Engineer: The target is Immunity MXAN-0049 protein domain-containing protein, from Cystobacterineae.

Target sequence: MRFFLLDVLGNVNDRSRCVIHDFVKGIEMSAWKVGAGKRVGAEYPQDAKIYMSKESPGIKLADQLSTVRNMLIVSSKFRALIEKHATNDIEYLPFTLYDHRKRVYSQDYSIINPIGTFDCLDFKASSIVWEDEAKQSGRIVSLQKRVLDRKKLENAPQLFRIDQAPDSYVVRLELAKEISALKLSNVFWSELDINDKARLP

Starting minibinder sequence: MKTKEELKKEFKEKLELFSKLPEKEYQEALKKFREQYKIKLGEDMDKVFESMSYKDLDAGVSLLNRIISTYGRKQAFKLRRAA

A model of the two together, with the target as the first chain:
């Protein structure tokens, strides 16, 4: 079993690429739901709009859009692949992308919101910054290195968020192979480490 | 699960961080946040919390965390482009 953490920023050196800075117009105060794996539901407008930011003038599209926000934004081709493989609760949030002149640029995109999180983190093997560093206790301030617990992963979905790290998007090997086979553009990931010491005698 | 007191502490800490973000869009977002949660400038937060349920606190903390995280991703984006 192998798992891959998606990079939502992508190739930032290609300045011709569209980079999304803003959430759906009119519901900016609901953006936290997408970052936490909470359902947006009926608040999501039927005519959802996202505008390109002047902070990133590039307009070149890809199958995954780079974003400075905690959002997985994908083309219809990528979305169809997710829908084919997903067995868990995922909210699909389509929107119309508007260019710098406020004109319709694309209707091919959706925000992918996996609902909830999956408890798979190995707390002992992961590099964690704790609120109380001396006692290694309290709230988790950051996860600097994520190591997964093999015993928790057998029934992991094809696309999910890590518990305690809900700003993560993890793909399982089977979905990652399909992403590669279709040569989906601007999809970058790093393989997650798995601790299997519990299998040792 | 966080206690209500842990959420209040986090709410105060994260709101203070949010208030220090200098960019115009974050100052505008701060104004909207204060309007939504009925928080006047300089107000005693213990009084604000008296009217907030656990659900209200949890949602507010979650929103504050997303705003600060977005700011951090934007700074990381700028650094990656500068390299």

Analyst: All structures and binding outcomes here are computed, and none has been checked by experiment.

Engineer: Binder F77, on helix 4, rests against target L9, V12, V19, H21 and V68. What does F77K do?

Analyst: It is predicted to impair binding, so the starting design stays. The mutant has no reliable placement on the target. Losing a ring from this largely hydrophobic patch may be the cost in this background.

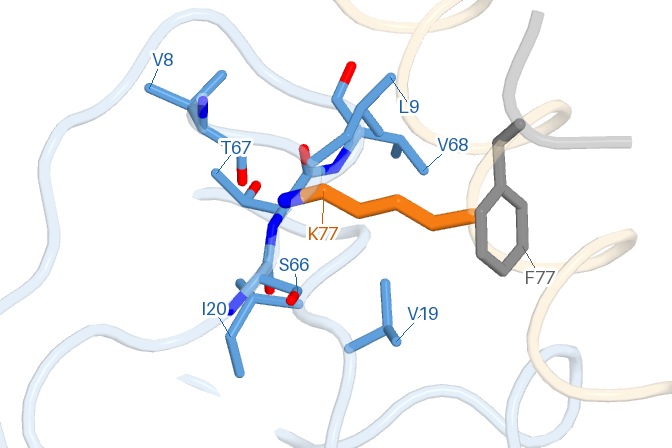
F77K overlaid on the earlier pose, with the old side chain gray, the new one orange and target residues, including L9, V19 and V68, blue. Dashes in these pictures mark polar contacts in a single prediction; the discussion ignores those that don't recur across predictions.

Engineer: Binder A59 and S62 both touch target W32. How about A59G+S62Q?

Analyst: The calculation disfavors the pair, and it is dropped. Its position on the target is uncertain. Glycine could loosen helix 4, or glutamine could crowd W32, but neither swap is tested alone.

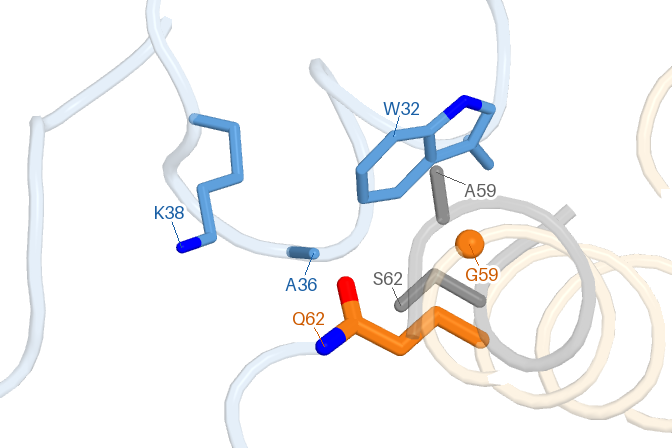
A59G+S62Q beside target W32, A36 and K38.

Engineer: On helix 2, binder Q36 only grazes target M29. What happens with Q36H?

Analyst: That is expected to help, and it becomes the best design so far. Histidine settles against M29, perhaps because a flat ring suits methionine's flexible, sulfur-containing side chain. Binder R73 also trades its salt bridge to target D167 for a hydrogen bond to the target backbone at V68.

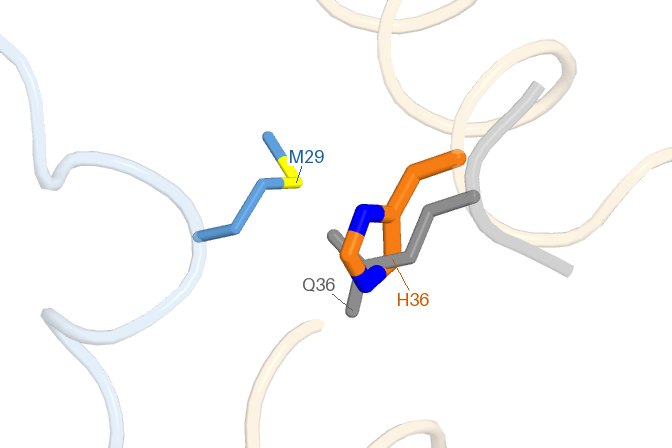
Q36H beside target M29.

Engineer: With that histidine lying against target M29, what about H36L?

Analyst: This mutant is less likely to bind, by the model, so histidine stays. Leucine hardly reaches M29, and binder R73 loses its new hydrogen bond. Shape seems to matter more here than hydrophobicity.

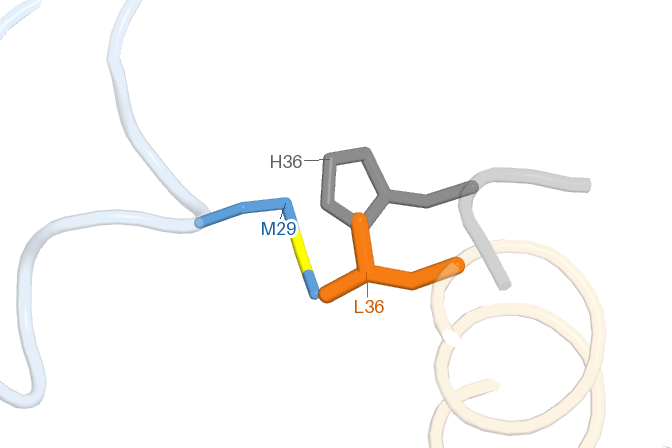
H36L beside target M29.

Engineer: Binder L63, on helix 4, touches target M29 and W32. How does L63Y fare?

Analyst: It is predicted to be harmless but no better, so leucine remains. Tyrosine keeps the M29 contact and gives up W32, which suggests that this position need not touch both.

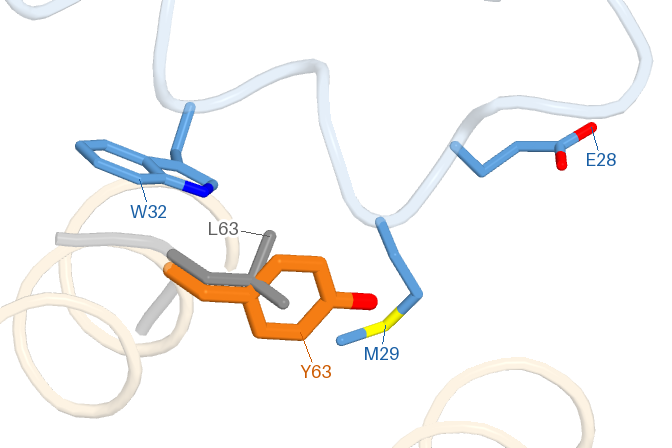
L63Y with target E28, M29 and W32.

Engineer: A turn along the helix, binder R66 lies against target W32 and G35. And R66Y?

Analyst: The calculation favors it, and it joins H36 in the best design so far. Tyrosine keeps those contacts, adds target A31 and hydrogen-bonds to target R69. Its ring probably suits the surface around W32, while its hydroxyl offers a polar link at the edge.

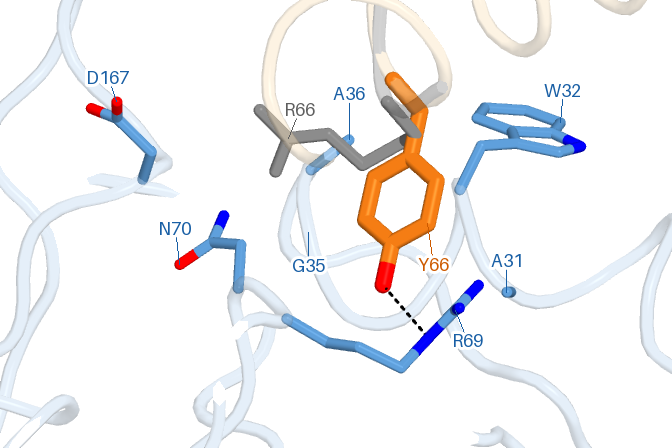
R66Y among target A31, W32, G35 and R69.

Engineer: Binder F33, on helix 2, makes only glancing contact with target M29. What does F33L do?

Analyst: It is expected to hurt and is set aside. Leucine grazes M29 too, while binder T70 loses contact with target R69. The phenylalanine may help hold the binder's helices in place, though its own target contact doesn't explain the result.

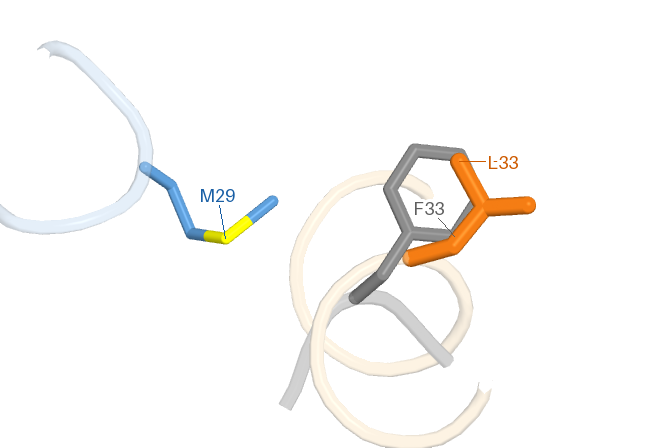
F33L beside target M29.

Engineer: Binder H36 touches target M29, and binder L63 touches M29 and W32. What about H36M+L63W?

Analyst: Together they are predicted to impair binding, so neither is kept. The new side chains reach the same partners, but salt bridges disappear between binder K14 and target E131, and between binder R73 and target D167. The binder may shift, though neither swap can be blamed alone.

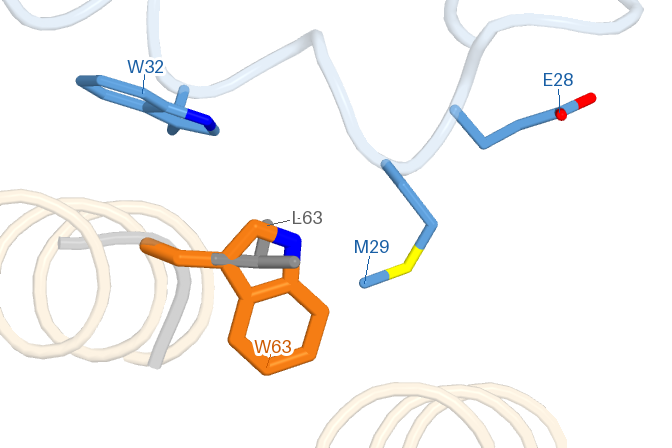
L63W with target E28, M29 and W32.

Engineer: Near the end of helix 4, binder R81 leans on target V12 and the like-charged R15. It hydrogen-bonds to V12's backbone, and its own backbone bonds to R15. How does R81K compare?

Analyst: The swap is predicted to be harmful, and arginine stays. Only the backbone bond to R15 survives. Lysine probably lacks the reach and broad hydrogen-bonding tip that fit this target loop.

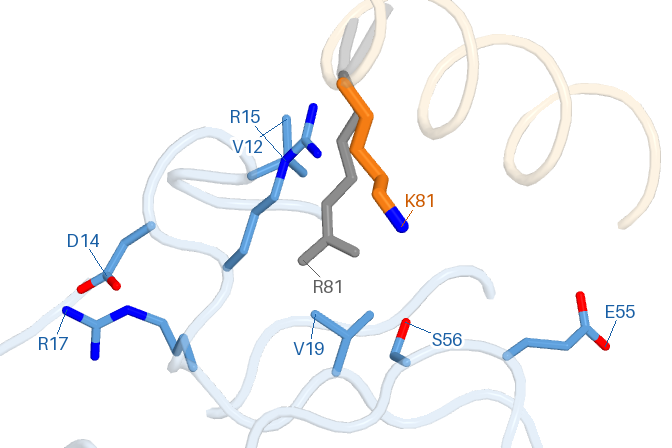
R81K near target V12, D14 and R15.

Engineer: Binder K32, on helix 2, just brushes target M29. What comes of K32I?

Analyst: By the model, binding becomes less likely, so lysine remains. Isoleucine does sit against M29, but binder L63 loses that contact and binder T70 loses target R69. The local gain seems to come at helix 4's expense.

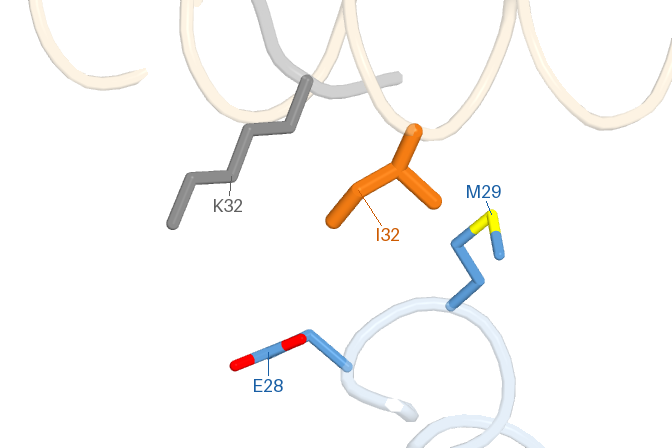
K32I beside target E28 and M29.

Engineer: Binder K74 forms a salt bridge with target E55 and touches V68, while binder F77 covers target L9, V12, V19, H21 and V68. What about K74Y+F77K?

Analyst: This pair is predicted to improve binding, and both swaps enter the best design so far. Y74 lies against target H21, E55 and V68 and hydrogen-bonds to E55. K77 keeps contact with target L9, V12 and V68 and hydrogen-bonds to H21 and S56. Binder E25 also gains a hydrogen bond to H21.

F77K alone is disfavored in the starting design, so the ring at 74 may replace the one lost at 77. H36 and Y66 are now present too, however, and could contribute.

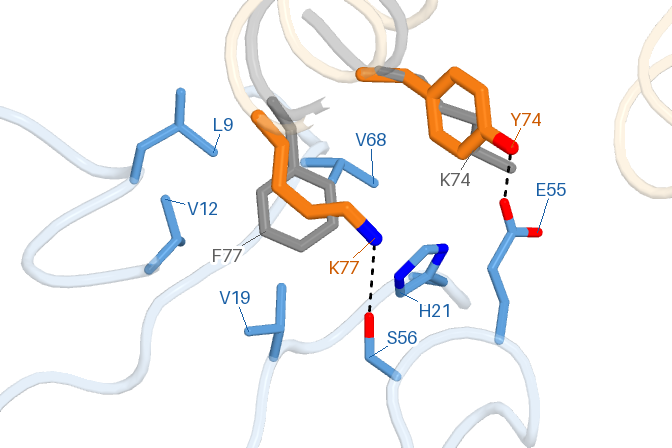
K74Y+F77K among target L9, V12, H21, E55, S56 and V68.

Engineer: Binder L63 still rests on target M29 and W32. How does L63F do?

Analyst: It is favored by the calculation and carried forward. Phenylalanine touches M29 but not W32, while binder F33 closes onto M29 and binder E25 forms a salt bridge with target R69. A plain ring may fit better around the methionine. The neutral L63Y mutant has a different background, so tyrosine's hydroxyl need not be the difference.

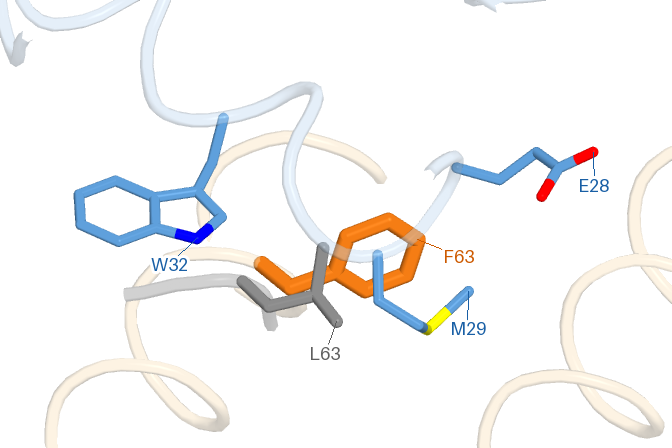
L63F with target E28, M29 and W32.

Engineer: Binder K2 sits in a loop, with no lasting target contact. What does K2D change?

Analyst: Predicted binding is about the same, so lysine stays. Aspartate finds no stable partner either. A salt bridge appears between binder E10 and target R139, without evident benefit.

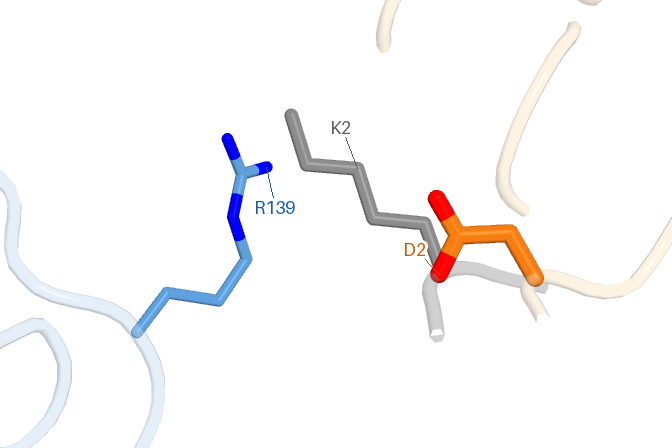
K2D shown with target R139.

Engineer: Binder M1 has no regular partner on the target, and binder H36 rests on target M29. What about M1S+H36M?

Analyst: This mutant is far less likely to bind, by the model, and is dropped. It cannot be placed reliably enough to read contacts. Losing histidine is the likelier cause, since every mutant that replaces it fares worse, but M1S cannot be excluded.

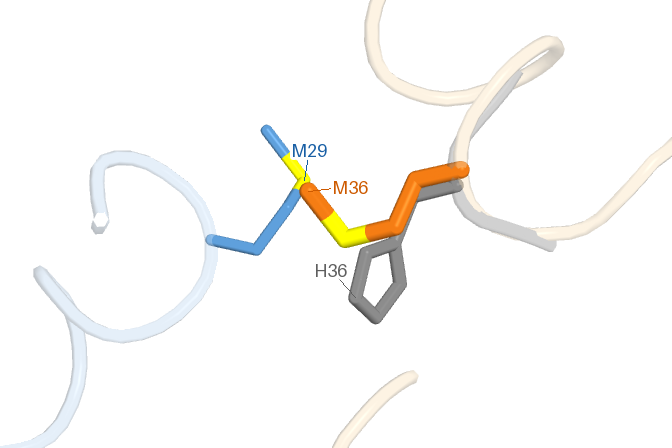
H36M overlaid on the earlier pose, beside target M29.

Engineer: Binder Y74 now touches target L9, H21 and V68. What happens on reverting it with Y74K?

Analyst: That is expected to hurt, so tyrosine remains. Lysine restores the salt bridge to target E55 and keeps V68, but loses L9 and H21. Binder E25 also loses its polar links to target H21 and R69. This supports the idea that the patch needs a ring at 74 when 77 is lysine.

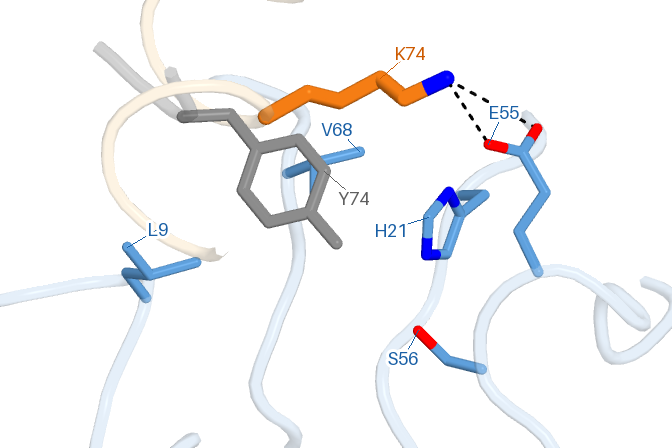
Y74K among target L9, H21, E55 and V68.

Engineer: Binder Y66 lies against target A31, W32 and R69 and hydrogen-bonds to R69's backbone. How does Y66S fare?

Analyst: It is predicted to impair binding severely and is not kept. Serine retains only the W32 contact, and binder E25 loses its salt bridge to R69. A hydroxyl on so short a side chain apparently cannot replace the ring's surface and reach.

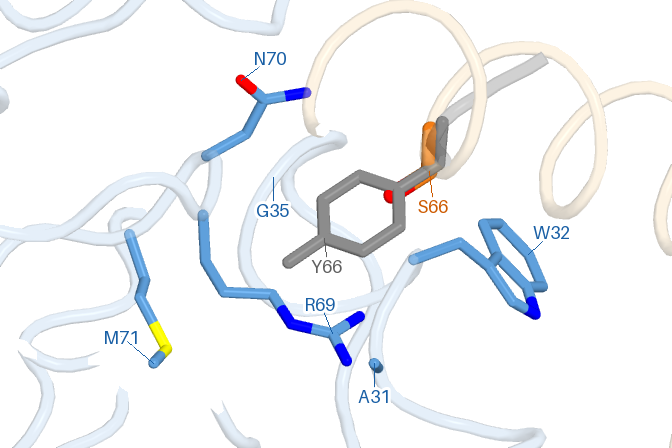
Y66S among target A31, W32, G35 and R69.

Engineer: Which design comes out best overall?

Analyst: The one carrying Q36H+L63F+R66Y+K74Y+F77K. It is predicted to bind far better than the start, with a confidently modelled interface.

Its sequence: MKTKEELKKEFKEKLELFSKLPEKEYQEALKKFREHYKIKLGEDMDKVFESMSYKDLDAGVSFLNYIISTYGRYQAKKLRRAA

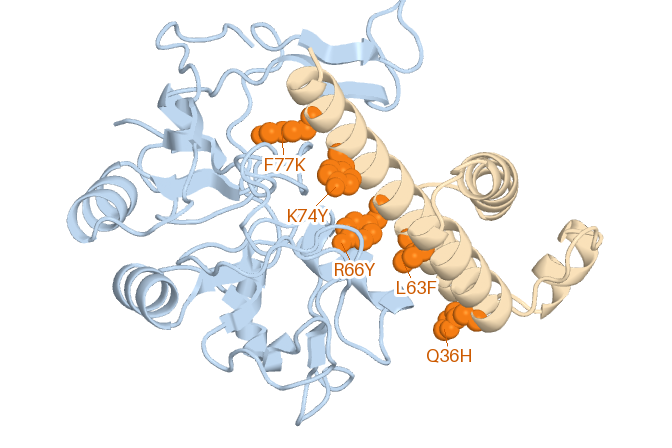
The whole final complex, with the target pale blue, the binder pale orange and side chains that differ from the start as orange spheres.

Engineer: What does this target want from a binder?

Analyst: The predictions favor aromatic rings along helix 4, with polar links around them. The clearest preference is for tyrosine at binder position 66, spanning target A31, W32 and R69. Around target M29, they favor binder F33, H36 and F63.

On the patch formed by target L9, V12, H21 and V68, the favored pairing is binder Y74 with K77, which in the final model also forms a salt bridge to target D7. Arginine is preferred at binder position 81, bonding to the backbone of target V12. Binder E25 and R73 add salt bridges to target R69 and D167 respectively, though no swap tests them.

The predictions argue against shrinking binder Y66 to serine, having lysine at both 74 and 77, or shortening R81 to lysine. They also disfavor leucine at 33 or 36 and isoleucine at 32, so simply placing hydrophobic side chains near target M29 is not expected to help.